The target is a DUF2794 domain-containing protein from Kordiimonadales.

Target sequence: MHDTSKVHILHHRSASSSIPIRHSNLNPPKPTVVYMVRAELTKILDVYGKMVVAGQWHDYALDTLTDIAIFSIYRRASERPLYRVIKEPALGDKQGAWRITNTDGRILKRGKKLEQLLRFFDPLLLKTVT

Starting minibinder: EEEEEEEEREAEARERLERAARRFERINGRVQEALEESDDEDKEALERSFRLLNEAYEDARAAIKAGKISAERAEARFRFLLRLLYLILYLLQ

In silico complex, binder last:
């Protein structure tokens, strides 16, 4: 449960500090991390919030790593994630930067546009309405 | 003695629940203010998420009042919703 000046979850996965070892320029290079920008998280939250209200999803995690960023979706905090929404920019021009995986890491959907990827969840939303 | 220990656990859980609710409501106010001052292009989507979050909060409060969930489960729910409030607040900055 955290607040701080930065999102608590992102803080845990970012490099804990800059590590400028070999460069002596004015701005030493930082380790590259992948994160979800405001617009991306906002779109994920739109879907996520509907499922939270429906009582289906009870926790999430955000991770920022060197190669990918992950929004993990949990049925309950004590369980493995039901889904991960993964951003991997290196695949942007190929299979697409976005994918959804299940608990076991199997790819359920991939694509170039996050909005279209998130439609994967539409059938789940329809089931919770009834 | 077992009864006394159970009463202490319940009192502690209710205290934690009350603290969690007060914190949620305080941060809720900060998010409300941030939304009112925002000119972000994503403002409308964040307002929708904020409304959904508040709906989930009110549902949890109703469930407590109806005796459908324990104070411990309600506290956990409020803490989770509070994390989402902080995420919305972060996105508004």
């Amino acid at each position: 449960m955290h607040d701080t000046s930065k999102v608590h979850i992102l803080h845990h996965r970012s490099a804990s500090s800059s590590i400028p070892i070999r460069h002596s320029n004015l701005n030493p290079p930082k380790p590259t991390v992948v994160y979800m920008v405001r617009a991306e998280l906002t779109k994920i939250l739109d879907v996520y919030g509907k499922m939270v209200v429906a009582g289906q999803w009870h926790d999430y995690a955000l991770d920022t790593l060197t190669d990918i960023a992950i929004f993990s979706i949990y049925r309950r905090a004590s369980e493995r994630p039901l889904y991960r929404v993964i951003k991997e920019p290196a695949l942007g021009d190929k299979q697409g930067a976005w994918r959804i995986t299940n608990t076991d890491g199997r790819i359920l959907k991939r694509g170039k546009k996050l909005e279209q990827l998130l439609r994967f969840f539409d059938p789940l939303l329809l089931k919770t309405v009834t | 003695e077992e009864e006394e220990e159970e009463e202490e656990r319940e009192a502690e859980a209710r205290e934690r629940l009350e603290r969690a609710a007060r914190r949620f409501e305080r941060i809720n106010g900060r998010v409300q203010e941030a939304l009112e001052e925002s000119d972000d292009e994503d403002k409308e989507a964040l307002e929708r998420s904020f409304r959904l979050l508040n709906e989930a909060y009110e549902d949890a409060r109703a469930a407590i009042k109806a005796g459908k969930i324990s104070a411990e489960r309600a506290e956990a729910r409020f803490r989770f919703l509070l994390r989402l409030l902080y995420l919305i607040l972060y996105l508004l900055q």

All structures and outcomes here are computed predictions, and none has been checked by experiment.

The first variant is A45Q+F80Y+Y86F. In the starting binder, A45 grazes target T42, Y86 rests on target D3, and F80 lies against target Y48, V52, H58 and D59. The variant ranks far lower than the start, which remains the working design. Its placement on the target is too uncertain to show new contacts or implicate any one swap.

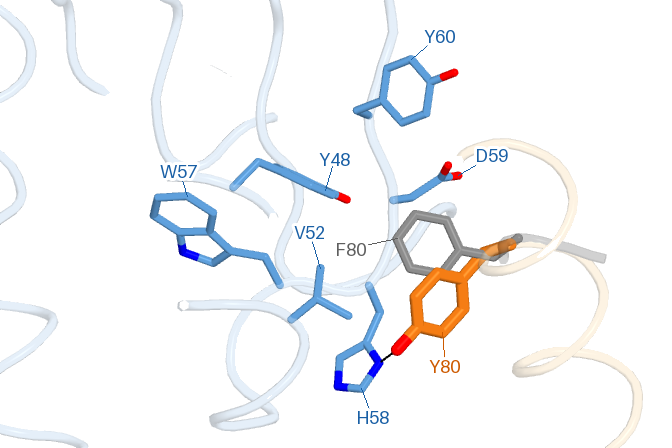
F80Y among target Y48, V52, H58 and D59, with the old side chain gray, the new one orange and target residues blue. Here and below, any dashes link polar atoms that lie close in one sampled model; the discussion ignores those that don't recur across predictions.

E55W replaces a glutamate on binder helix 2 that leans on target V53. The modelled interaction gets much weaker. The tryptophan finds no lasting contact, so its large ring probably cannot settle where the flexible glutamate does.

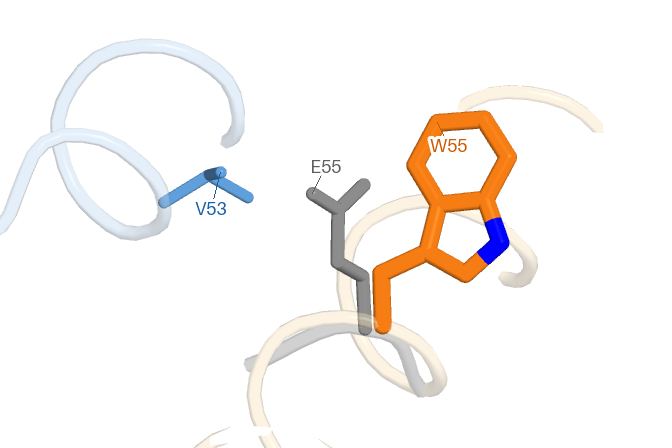
E55W beside target V53.

R48W+R83P+Y90Q changes three contact residues. Binder R48 forms a salt bridge with target D46, R83 pairs with target D59 and hydrogen-bonds to the target's Y60 backbone, and Y90 touches target V7. This ranks far lower. Both salt bridges vanish and the binder shifts, with W48 skimming target K50, P83 still against target Y60, and Q90 out of contact. Proline may also distort helix 3, but the effects cannot be separated.

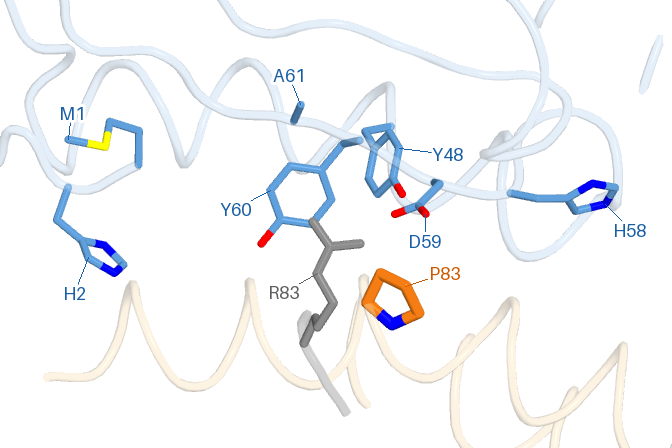
R83P near target D59 and Y60.

F80M exchanges the helix 3 ring that covers target Y48, V52, H58 and D59 for a flexible chain. It ranks lower. Methionine keeps only V52 and H58, and binder Q93 loses its backbone hydrogen bond to target R38. Thinner coverage of the patch is a likely cause.

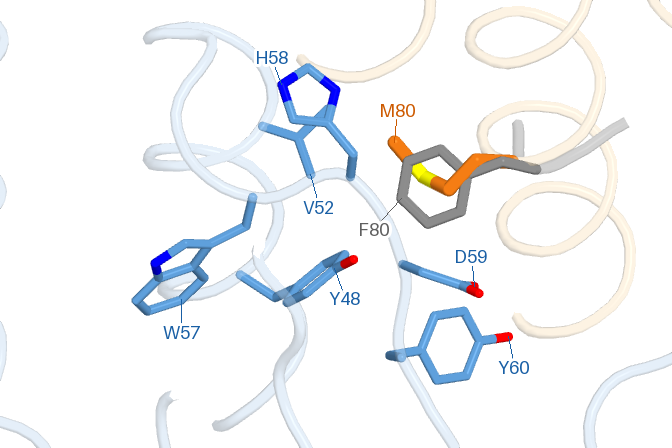
F80M with target Y48, V52, H58 and D59.

S49M lengthens a helix 2 serine that just reaches target L45 and D46. The modelled interaction weakens. Methionine settles against target L45 and G49, yet the bond from binder Q93 to target R38 is again lost, suggesting that the extra bulk disturbs the fit elsewhere.

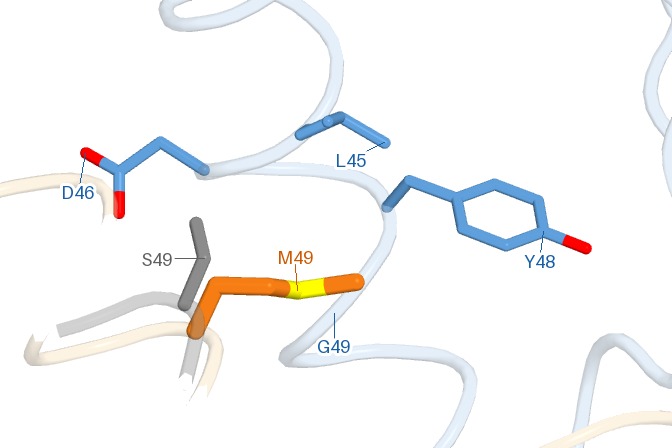
S49M facing target L45, D46 and G49.

L82F alters a helix 3 leucine with no regular partner on the target. The ranking is essentially unchanged, and the swap is not kept. Phenylalanine finds no partner either, which probably explains the tolerance.

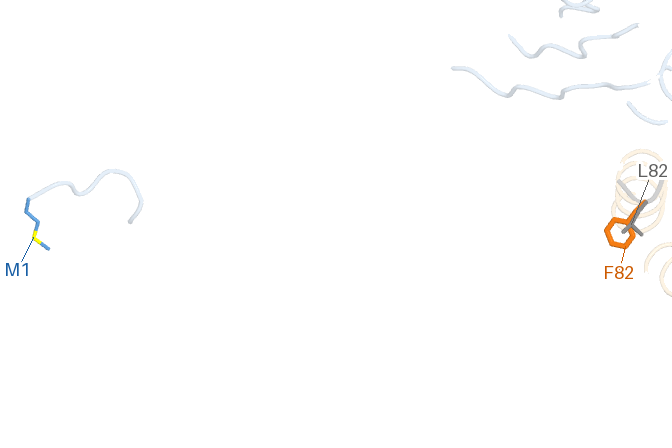
L82F shown with target M1.

In D40S+D59K+R83K, binder loop residue D40 starts out salt-bridged to target R38, and the binder's own D59, on helix 2, brushes target V53. Binder R83 holds target D59 and Y60. The variant ranks higher and becomes the working design. S40 lets go of the target, K59 lies against target V53 and hydrogen-bonds to its backbone, and K83 preserves the arginine's interactions. The new hold on V53 may outweigh the lost salt bridge, though none of these swaps is tested alone.

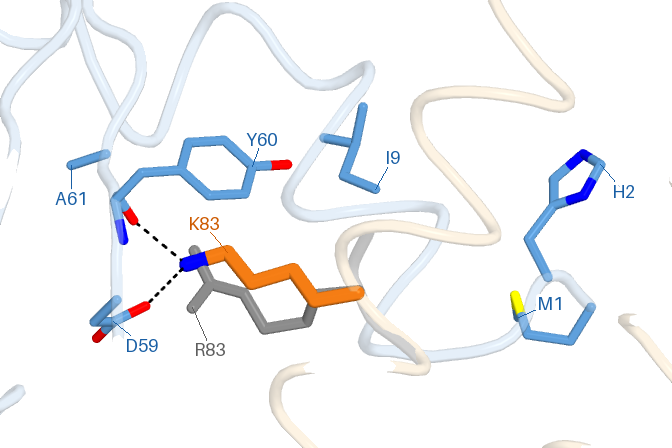
R83K next to target D59 and Y60.

A56I+F80L+Y86L changes binder A56, which sits on target V53, F80 in its patch around target V52, and Y86, now just within reach of target I9. The modelled interaction is weaker than the working design's. I56 spans target V52 and V53, L80 holds only target V52 and H58, and L86 is free. Binder E55 loses its packing on V53 and K59 its hydrogen bond there, so the branched isoleucine may be crowding its neighbours.

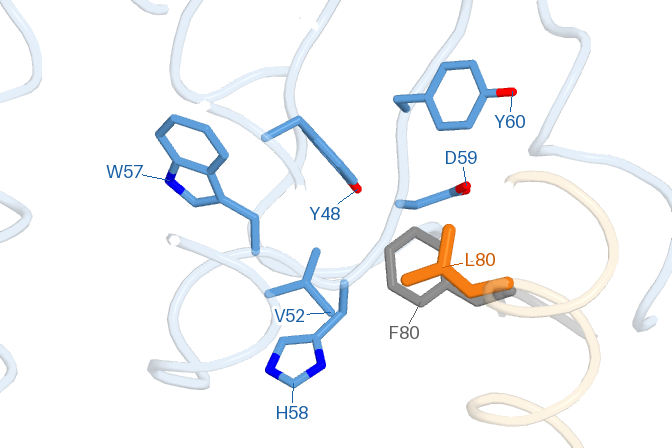
F80L near target V52 and H58, with the old binder overlaid on the new pose.

F80Y, this time alone, adds a hydroxyl to the ring facing target Y48, V52, H58 and D59. The variant ranks much lower. Tyrosine retains those contacts and adds hydrogen bonds to target Y48 and the W57 backbone, so the contacts do not explain the drop. One possibility is that burying a polar group here costs more than the bonds return.

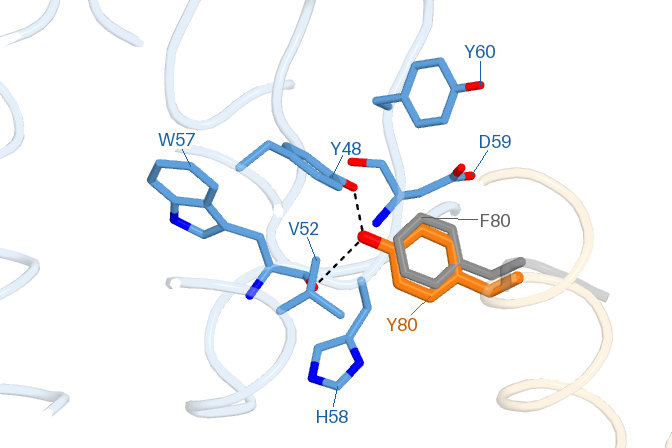
F80Y among target Y48, V52, W57 and H58.

Y86L by itself removes the binder ring that skims target I9. The modelled interaction stays about level, and the working design keeps Y86. Leucine has no persistent contact, suggesting that this position contributes little.

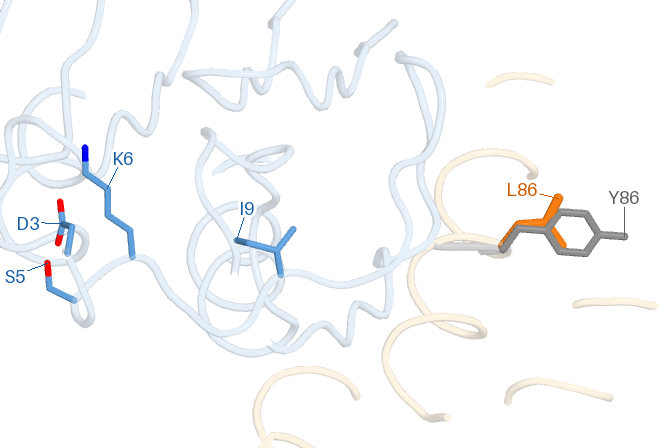
Y86L with target D3, S5, K6 and I9.

D42L+L52Y+L81A involves a loop aspartate on target T42, a helix 2 leucine across target G49, K50 and V53, and a helix 3 leucine at the edge of target V52. It ranks about the same and is set aside. L42 adds target R38 and A39, Y52 keeps the leucine's partners, and A81 is out of reach. Small gains and losses in packing may cancel.

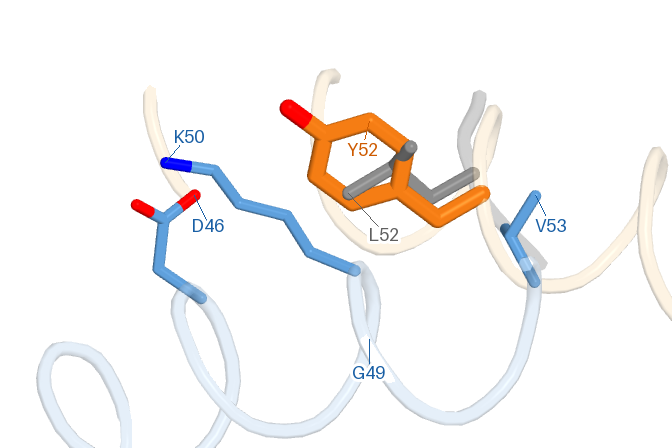
L52Y over target G49, K50 and V53.

L87I moves the branch point of a helix 3 side chain nestled against target I9, L45 and Y60. The modelled interaction weakens sharply. Isoleucine keeps L45 and Y60 but misses I9, while binder Y90 gains a backbone hydrogen bond to target R38. Since the two side chains match in size, shape probably matters here.

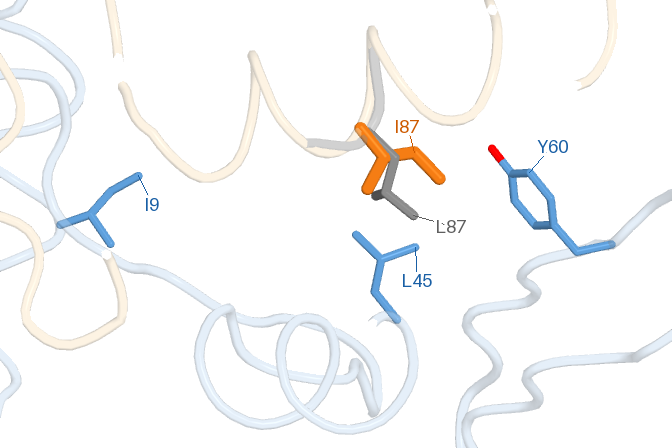
L87I against target I9, L45 and Y60.

R77H shortens a helix 3 arginine that hydrogen-bonds to target H58 and the backbone of target V52. The ranking hardly moves, and R77 stays. Histidine only grazes H58, so those bonds appear dispensable, perhaps because water can replace them.

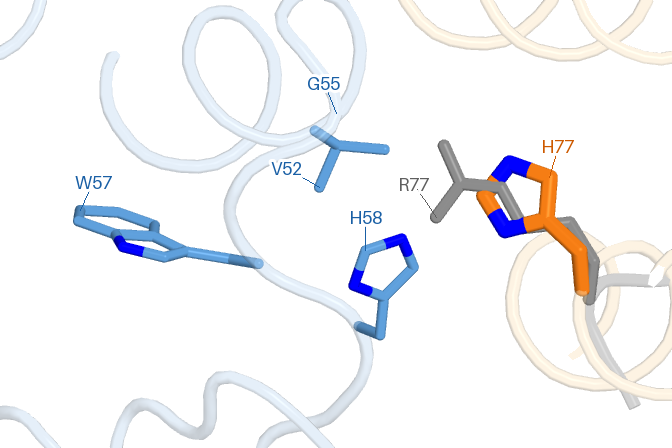
R77H near target V52 and H58.

D42R+I88V+Y90K replaces binder residues that touch target T42, L45 and, faintly, R38, respectively. There is little change in the modelled interaction, and nothing is carried forward. R42 spreads onto target R38 and A39 but brings two positive charges together. V88 nearly loses target L45, and the K90 backbone hydrogen-bonds to target R38. These effects may offset one another.

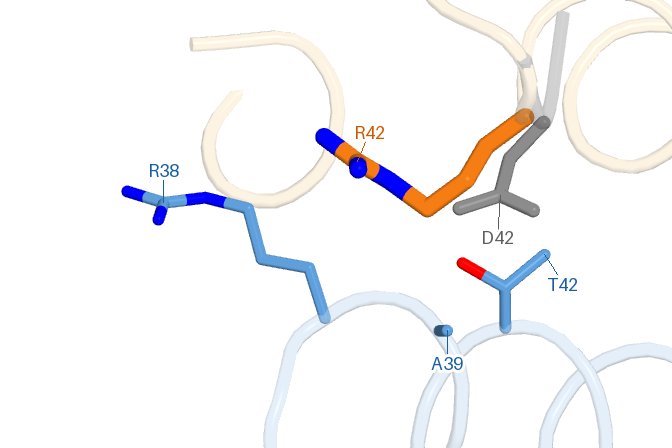
D42R beside target R38, A39 and T42.

S49E+L87Q+I88L changes three binder residues that meet target L45, with L87 also reaching target I9 and Y60. The result ranks far lower. E49 stays on L45, L88 leaves it, and Q87 trades its packing for a hydrogen bond to Y60. Polar side chains probably suit this hydrophobic patch poorly, although each swap's share is unknown.

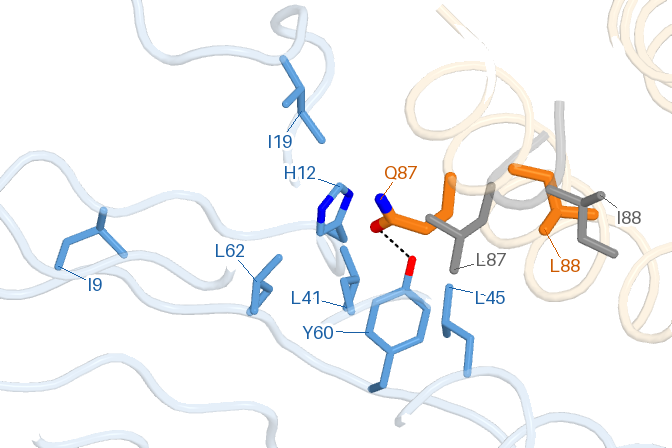
L87Q+I88L around target I9, L45 and Y60.

F80L, now alone, puts leucine in place of the ring on target Y48, V52, H58 and D59. The modelled interaction gets stronger, and the swap joins the working design. L80 fits against target V52, H58 and Y60, while binder L84 releases V52 and L87 releases Y60. A compact nonpolar group reaching Y60 may be what helps, since neither methionine nor the leucine in A56I+F80L+Y86L makes that contact. With Y86L neutral alone, A56I becomes the main suspect in that earlier variant.

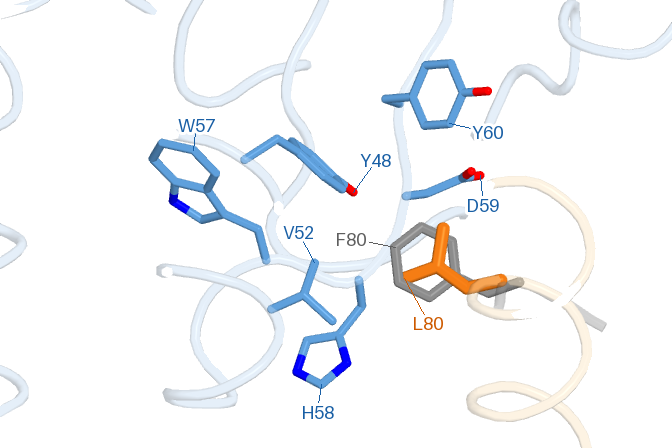
F80L among target V52, H58 and Y60.

L46Y+R48H+L91V alters binder L46 on target T42, R48 in its salt bridge with target D46, and L91 against target R38 and L41. It ranks much lower. Y46 and V91 keep those partners, V91 adds a backbone hydrogen bond to R38, and H48 makes only a hydrogen bond to D46. Binder D42, S49 and L52 slip off target T42, L45 and V53, respectively. The missing charge pair and looser seating of helix 2 are plausible causes, but no swap is isolated.

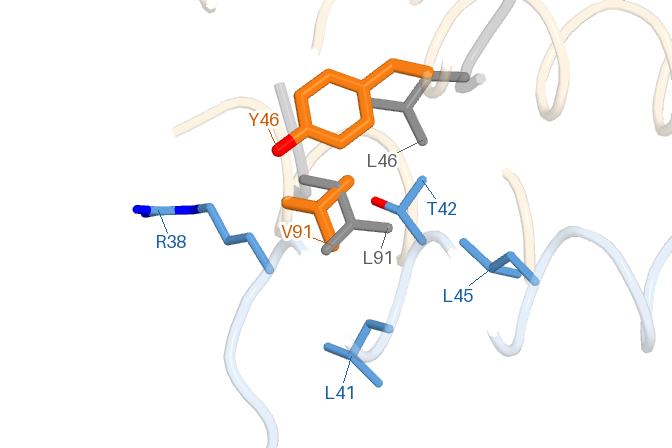
L46Y+L91V with target R38, L41, T42 and L45.

The best design overall carries D40S+D59K+F80L+R83K, ranks higher than the start and has a confidently predicted interface.

Final sequence: EEEEEEEEREAEARERLERAARRFERINGRVQEALEESDSEDKEALERSFRLLNEAYEKARAAIKAGKISAERAEARFRLLLKLLYLILYLLQ

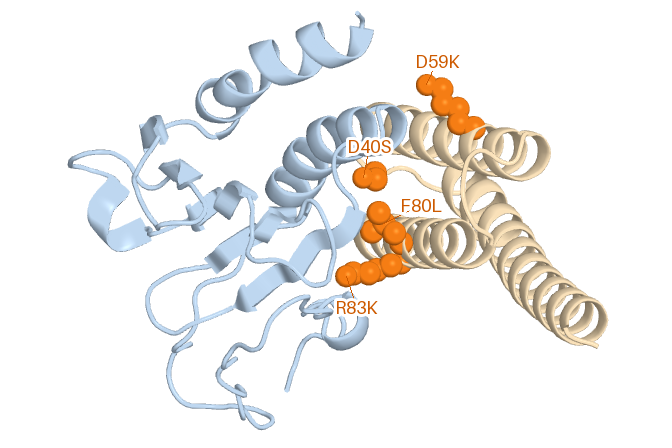
The final complex, with the target pale blue, the binder pale orange and side chains that differ from the start as orange spheres.

The predictions favor a closely fitted nonpolar face on binder helix 3, with L80, L84, L87 and I88 covering target L45, Y48, V52, H58 and Y60. The clearest evidence comes from single swaps: leucine outranks phenylalanine at position 80, where methionine and especially tyrosine fall behind, and it far outranks isoleucine at 87. Binder L46, L52 and L91 extend the packing to target T42, V53 and L41, respectively.

Around this core, the favored designs keep positive side chains at binder 48 and 83, opposite target D46 and D59, and a lysine at binder 59, though that evidence comes from combined swaps. Small residues appear to suit binder 49 and 56, while 77, 82 and 86 tolerate the swaps tried. The predictions argue against tryptophan at 55 and, less directly, proline at 83 or a polar residue at 87. On this target's nonpolar patches, they favor side-chain fit over added hydrogen bonds.